Our target was an acylphosphatase from Anaerotruncus, with this sequence: MQKIRWYVLVSGRVQDVGFRFFSRCLALLGGLTGWVRNRPDGRVELEIQGPQDRVNTFLRRMKKGTRRVQVETVETEPRETLPNEKHFIVRYDDI

The binder was a nanobody of 122 residues, which started out as: QVQLQESGGGSVQAGGSLTLSCAASGYTFSKYSMGWFRQAPGKENEGVAAILPRGSLTTYADSVKGRFTISRDNAKDTVYLRMNSLKPEDTAIYYCASDIIYSLDPNLYDYWGQGTQVTVSS

Residues are numbered sequentially along each chain, not by an antibody scheme. Every structure and outcome here was computed, and none was measured.

Let's begin with the site. On one side, the target offered a helical surface carrying Gln52, Asn56, Leu59 and the positively charged Arg60 and Lys63. On the other lay strand residues, Trp6 and the run from Glu72 to Glu77, with Val71 in the preceding loop.

The starting nanobody reached both sides through CDR3. Its Ile100 and Tyr102 paired backbone to backbone with the target's Val74 and Thr76, while its Asp99 and Asp110 formed salt bridges to the helix. From CDR2, Leu52 rested against the target's Glu75. Each mutant was built on the best design so far and compared with it, and we'll call that design the reference.

## Mutant 1: D105S

We start in CDR3 with D105S, which left predicted binding essentially unchanged. Aspartate had leaned on the target's Trp6, and serine did the same, so this contact apparently had no need of a negative charge. The starting design remained the reference.

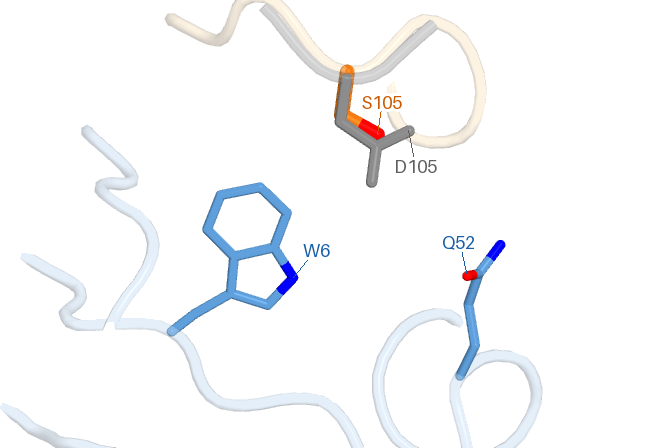
D105S beside the target's Trp6 and Gln52, with the old side chain in gray, the new one in orange and target residues in blue. Each close-up shows one of several predicted models, with close polar atoms joined by dashes; the discussion ignores those that don't recur across predictions.

## Mutant 2: I100F+I101L+S103A

With I100F+I101L+S103A, the predicted effect was strongly negative. In the reference, the two CDR3 isoleucines together covered the target's Lys63, Val71, Glu72 and Val74, and the serine hydrogen-bonded to its Thr76. The mutant could not be placed reliably, so we have no new contacts to read and cannot single out an edit. None was kept.

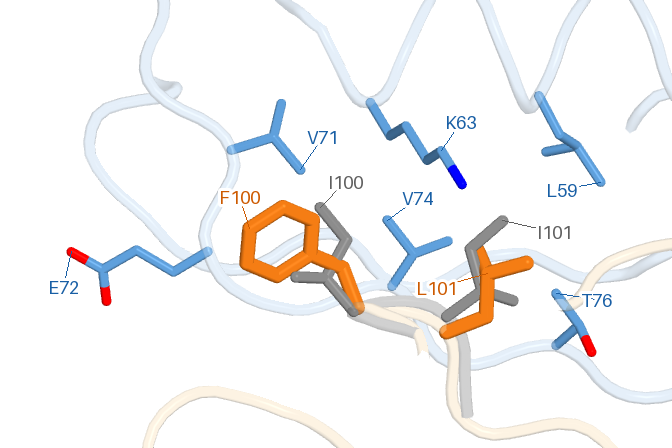
I100F and I101L laid onto the reference's pose, near the target's Leu59, Lys63, Val71 and Val74.

## Mutant 3: N107K

N107K made no real difference to predicted binding and was set aside. This CDR3 residue bonded to the target's Arg60 through its own backbone, and lysine preserved that hydrogen bond. A contact made by the backbone can often survive a very different side chain.

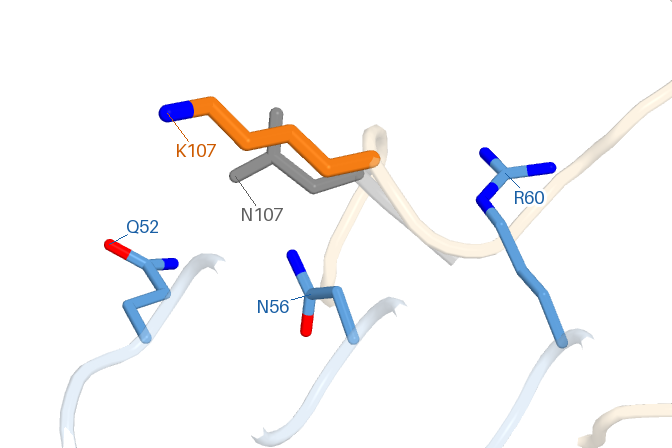
N107K with the target's Gln52, Asn56 and Arg60.

## Mutant 4: L57R+N107S

Next came L57R+N107S, and predicted binding improved. In CDR2, Leu57 had only grazed the target's Glu75, whereas the long, positive arginine formed a salt bridge with it. In CDR3, Ser107 kept the backbone bond to the target's Arg60 and added hydrogen bonds to its Gln52 and Asn56. Next door, the binder's Leu108 traded the target's Asn56 for Trp6.

Both edits supplied partners for polar target groups, so either could have contributed. This mutant became the reference.

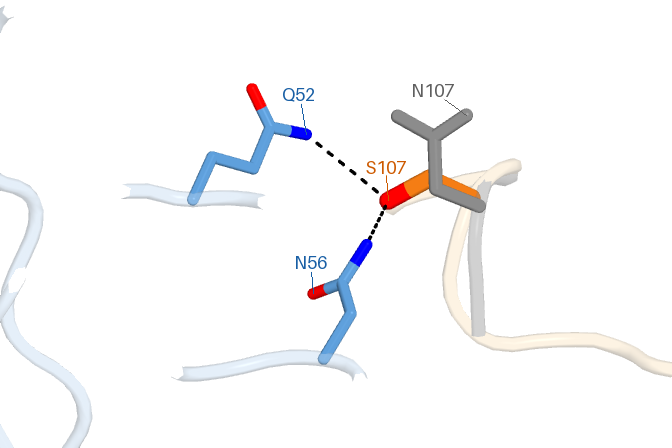
N107S next to the target's Gln52 and Asn56.

## Mutant 5: L52F+Y102F+S103I

For L52F+Y102F+S103I, the predicted effect was positive. The binder's Phe52 lay against the target's Glu75 as leucine had, and its Phe102 retained the backbone pairing without tyrosine's hydroxyl. At binder position 103, a hydrogen bond to the target's Thr76 gave way to isoleucine packing against both Thr76 and Trp6, whose broad ring is a natural partner for a hydrophobic group.

The neighbors adjusted too. The binder's Arg57 gained a salt bridge to the target's Glu77, and its Ile101 reached the target's Leu59. Its Asp105 and Leu108 left Trp6, and its Asp110 lost the bridge to the target's Arg60. Better packing along the strands is a plausible explanation, though no edit was isolated. All three went into the new reference.

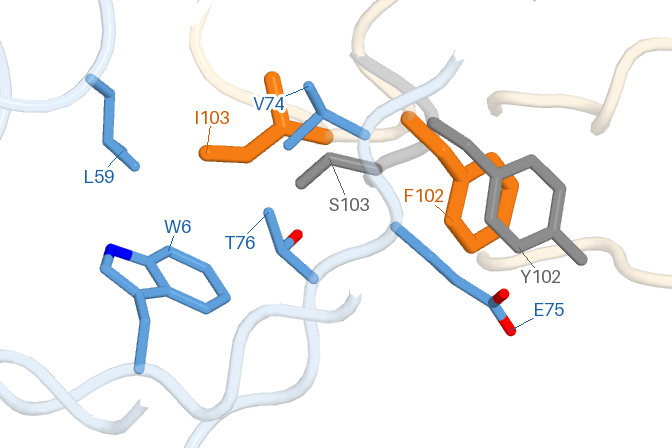
Y102F and S103I among the target's Trp6, Leu59, Val74, Glu75 and Thr76.

## Mutant 6: P53I

The single CDR2 edit P53I improved predicted binding. Proline and isoleucine both merely brushed the target's Thr73, and elsewhere the binder's Ile101 lost contact with the target's Lys63. The contacts therefore did not explain the gain. Ile53 was carried forward in the new reference.

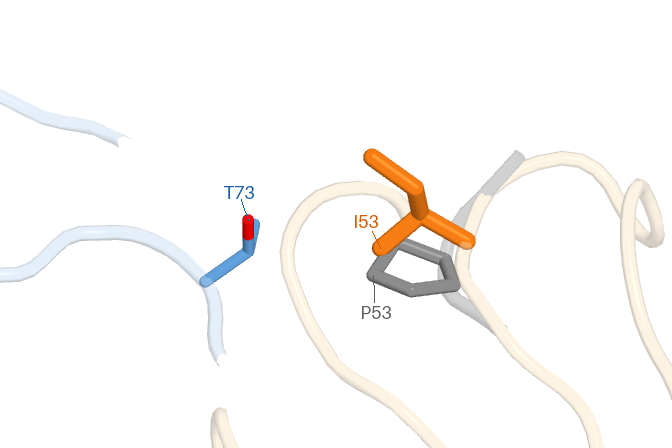
P53I near the target's Thr73.

## Mutant 7: S107P+D110Y

Back in CDR3, S107P+D110Y reduced predicted binding. The binder's Ser107 had hydrogen-bonded to the target's Asn56 and Arg60. Proline, which has no hydroxyl and constrains the backbone, made neither bond. The binder's Asp110 had paired with the target's Lys63, whereas the uncharged tyrosine found no stable partner. Although the binder's Ile101 returned to that lysine, the polar losses probably mattered more, and the reference stood.

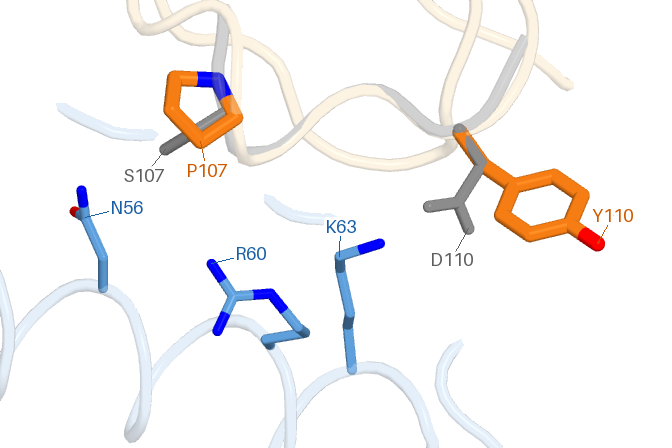
S107P and D110Y with the target's Asn56, Arg60 and Lys63.

## Mutant 8: S107Y+L108S

The predicted effect of S107Y+L108S was negative. By now the reference's Leu108 lay across the target's Asn56, Leu59 and Arg60, and the small, polar serine kept only its backbone bond to Lys63. The binder's Tyr107 packed against that helix but gave up the hydrogen bond to Asn56.

Elsewhere, the binder's Asp110 regained its bridge to the target's Arg60, while its Asp105 lost a hydrogen bond to the target's Gln52. The new ring may have been a poor substitute for leucine's coverage, but the edits were not separated. Both were dropped.

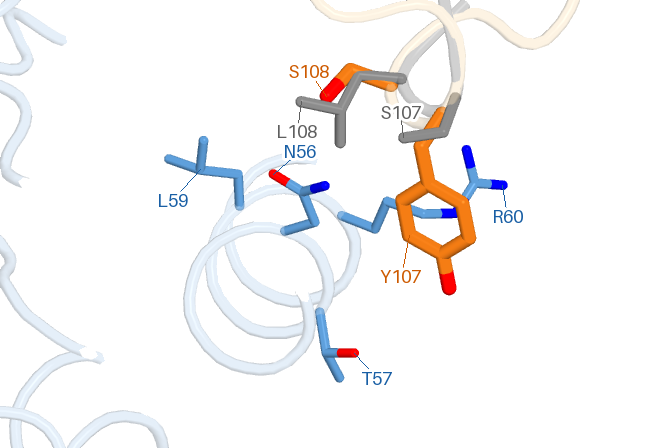
S107Y and L108S beside the target's Asn56, Thr57, Leu59 and Arg60.

## Mutant 9: I100Q+L108E

Predicted binding was sharply reduced by I100Q+L108E. Yet look at the contacts: the binder's Gln100 hydrogen-bonded to the backbone of the target's Val71 and Glu72, and its Glu108 formed a salt bridge with the target's Arg60.

What went missing was packing, isoleucine's against the target's Lys63, Val71 and Glu72, and leucine's against its Leu59 and Arg60. Polar groups must shed water to enter an interface, and the new bonds probably could not repay both that cost and the lost packing. Neither edit was kept.

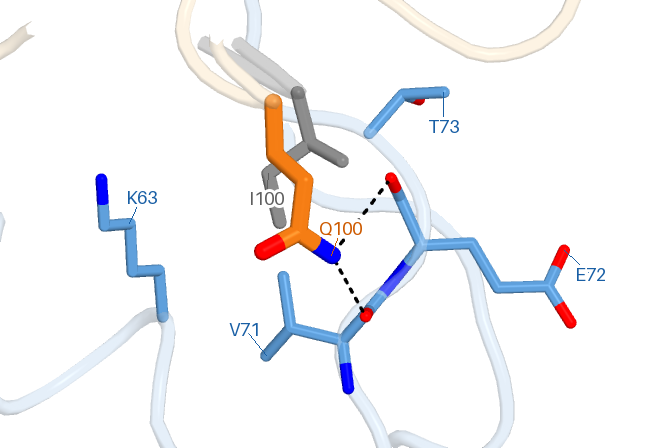
I100Q with the target's Lys63, Val71, Glu72 and Thr73.

## Mutant 10: I101W

On its own, I101W had a large negative predicted effect. The binder's Ile101 had sat between helix and strand, touching the target's Leu59, Val74 and Thr76. Tryptophan kept the first two but exchanged Thr76 for Lys63, and the binder's Leu108 lost its backbone bond to that lysine. This suggested that the ring was too bulky to fit without disturbing the loop. Isoleucine stayed.

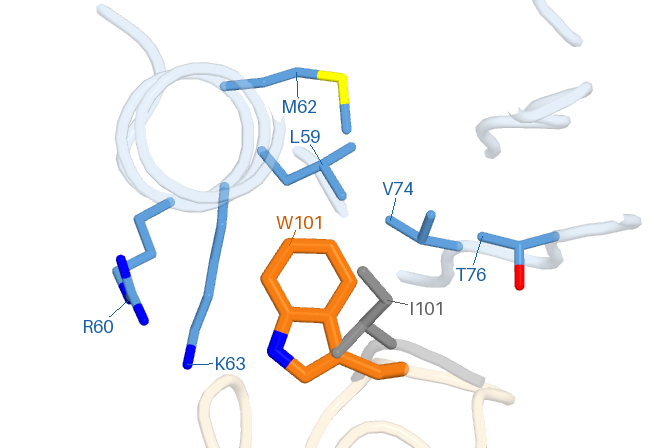
I101W among the target's Leu59, Met62, Lys63, Val74 and Thr76.

## Mutant 11: S107T

With S107T, the predicted effect was about neutral. Threonine held the backbone bond to the target's Arg60 but lost the hydrogen bond to its Asn56, while the binder's Ile101 regained the target's Lys63. Either the lost bond was worth little or the new contact offset it. The reference kept serine.

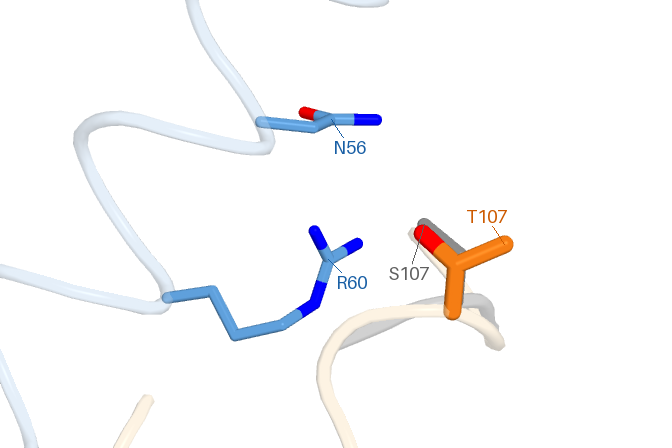
S107T alongside the target's Asn56 and Arg60.

## Mutant 12: I100F+F102Y+D110R

The combination I100F+F102Y+D110R greatly reduced predicted binding and was discarded. The binder's Ile100 and Phe102 had paired with the target's strand, and its Asp110 with the target's Lys63. No trustworthy arrangement emerged for the mutant. Arginine may have been repelled by the positive helix, and both mutants containing I100F lacked a reliable placement, but neither suspicion was tested alone.

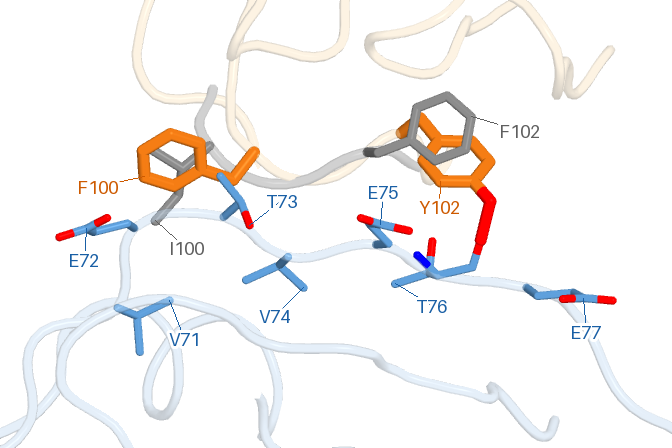
I100F and F102Y with the target's residues from Val71 to Glu77.

## Mutant 13: F52L+F102L+I103L

F52L+F102L+I103L brought in three leucines, and the predicted effect was strongly negative. The binder's Leu52 no longer reached the target's Thr73. Its Leu102 lost the packing against the target's Glu75 and the backbone-to-backbone bond with Thr76, though another bond to that threonine survived. Its Leu103 still touched the target's Trp6 and Thr76.

Every replacement was hydrophobic, so size and shape seemed to matter somewhere in this set. The reference did not change.

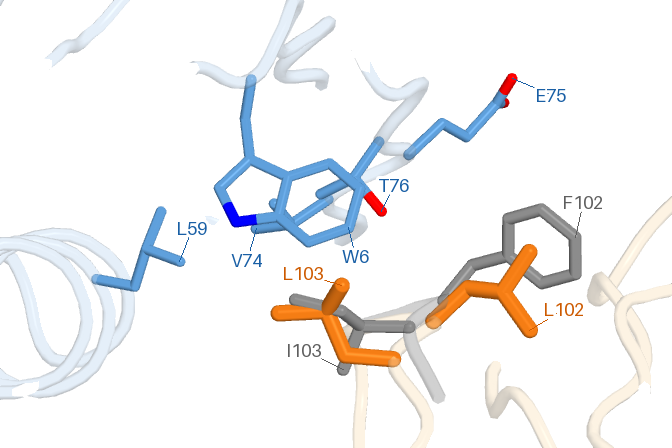
F102L and I103L near the target's Trp6, Val74, Glu75 and Thr76.

## Mutant 14: I100A+I103A

After I100A+I103A, predicted binding was much reduced. The binder's Ala100 kept the backbone bond to the target's Val74 but lost the packing against Lys63, Val71 and Glu72. Its Ala103 left the target's Trp6 and scarcely reached Thr76. Backbone pairing apparently needed side-chain packing around it, and both isoleucines were retained.

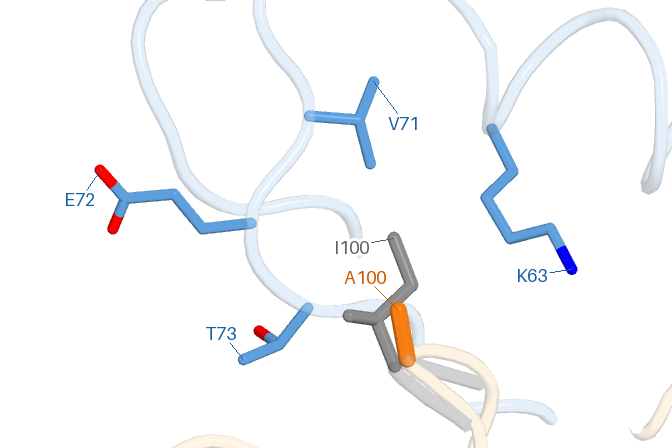
I100A beside the target's Lys63, Val71, Glu72 and Thr73.

## Mutant 15: I101Y

I101Y reduced predicted binding by a wide margin. Tyrosine added a hydrogen bond to the backbone of the target's Leu59, but otherwise behaved like tryptophan: it exchanged the target's Thr76 for Lys63, and the binder's Leu108 lost its backbone bond. Two single edits now suggested that this space was ill suited to a large ring. The reference stood.

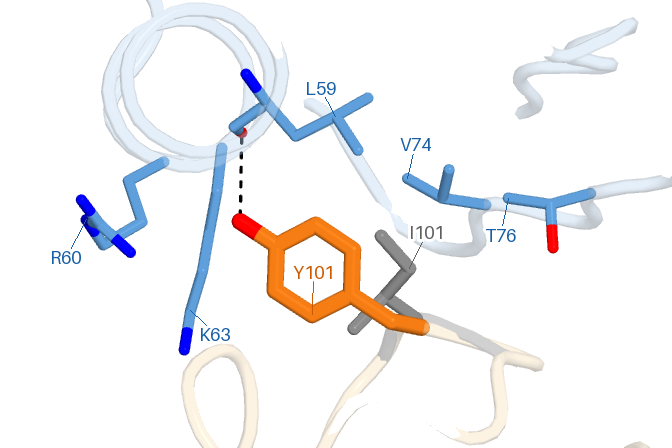
I101Y with the target's Leu59, Arg60, Lys63, Val74 and Thr76.

## Mutant 16: R57D+F102Y

For R57D+F102Y, the predicted effect was negative and large. The binder's Arg57 had bridged the target's Glu75 and Glu77, whereas aspartate put a like charge beside Glu75. The binder's Arg54 picked up that glutamate, but its Tyr102 and Ile100 both lost their backbone pairing with the strand.

Remember that Tyr102 had paired with this strand in the starting design. That made the charge reversal the likelier cause, although it was not isolated. Neither edit was adopted.

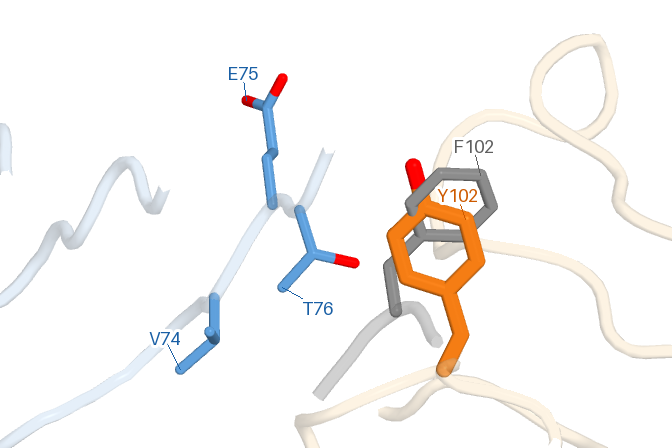
F102Y next to the target's Val74, Glu75 and Thr76.

## What the predictions favor

The best design overall was mutant 6, carrying L52F+P53I+L57R+Y102F+S103I+N107S. Its predicted binding was greatly improved over the start, and its interface was modelled with confidence.

Here is its sequence: QVQLQESGGGSVQAGGSLTLSCAASGYTFSKYSMGWFRQAPGKENEGVAAIFIRGSRTTYADSVKGRFTISRDNAKDTVYLRMNSLKPEDTAIYYCASDIIFILDPSLYDYWGQGTQVTVSS

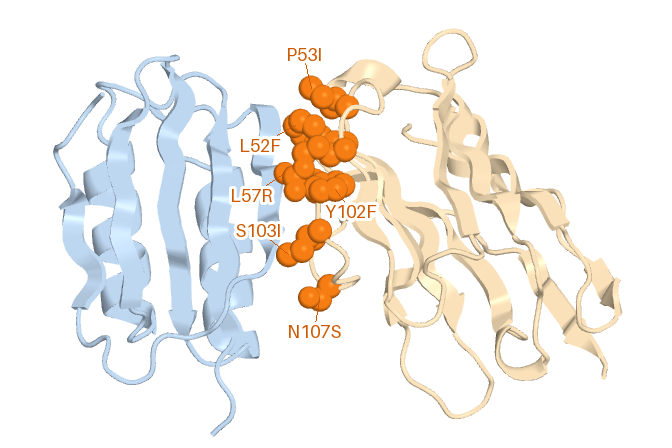
The whole final complex, with the target in pale blue, the binder in pale orange and the side chains that differ from the start as orange spheres.

So what does this target want? The predictions favor a CDR3 whose positions 100 and 102 pair with the backbone of the target's Val74 and Thr76, supported by well-fitted hydrophobic side chains: isoleucine at 100, 101 and 103, and phenylalanine at 102. In CDR2, they favor a positive arginine at 57 facing the target's Glu75 and Glu77, together with phenylalanine at 52 and, for unexplained reasons, isoleucine at 53.

Against the helix, they favor leucine at binder position 108 to cover the target's Leu59, with aspartates at 99 and 110 facing its Lys63, though 99 was never varied. Binder position 107 accepted either serine or threonine, and 105 tolerated serine in the starting design.

They argue against large rings at binder position 101. Less directly, because those edits came in groups, they also argue against reversing the charge at 57 or 110, and against shrinking the hydrophobic contacts or making them polar, even when a new hydrogen bond or salt bridge appears in exchange.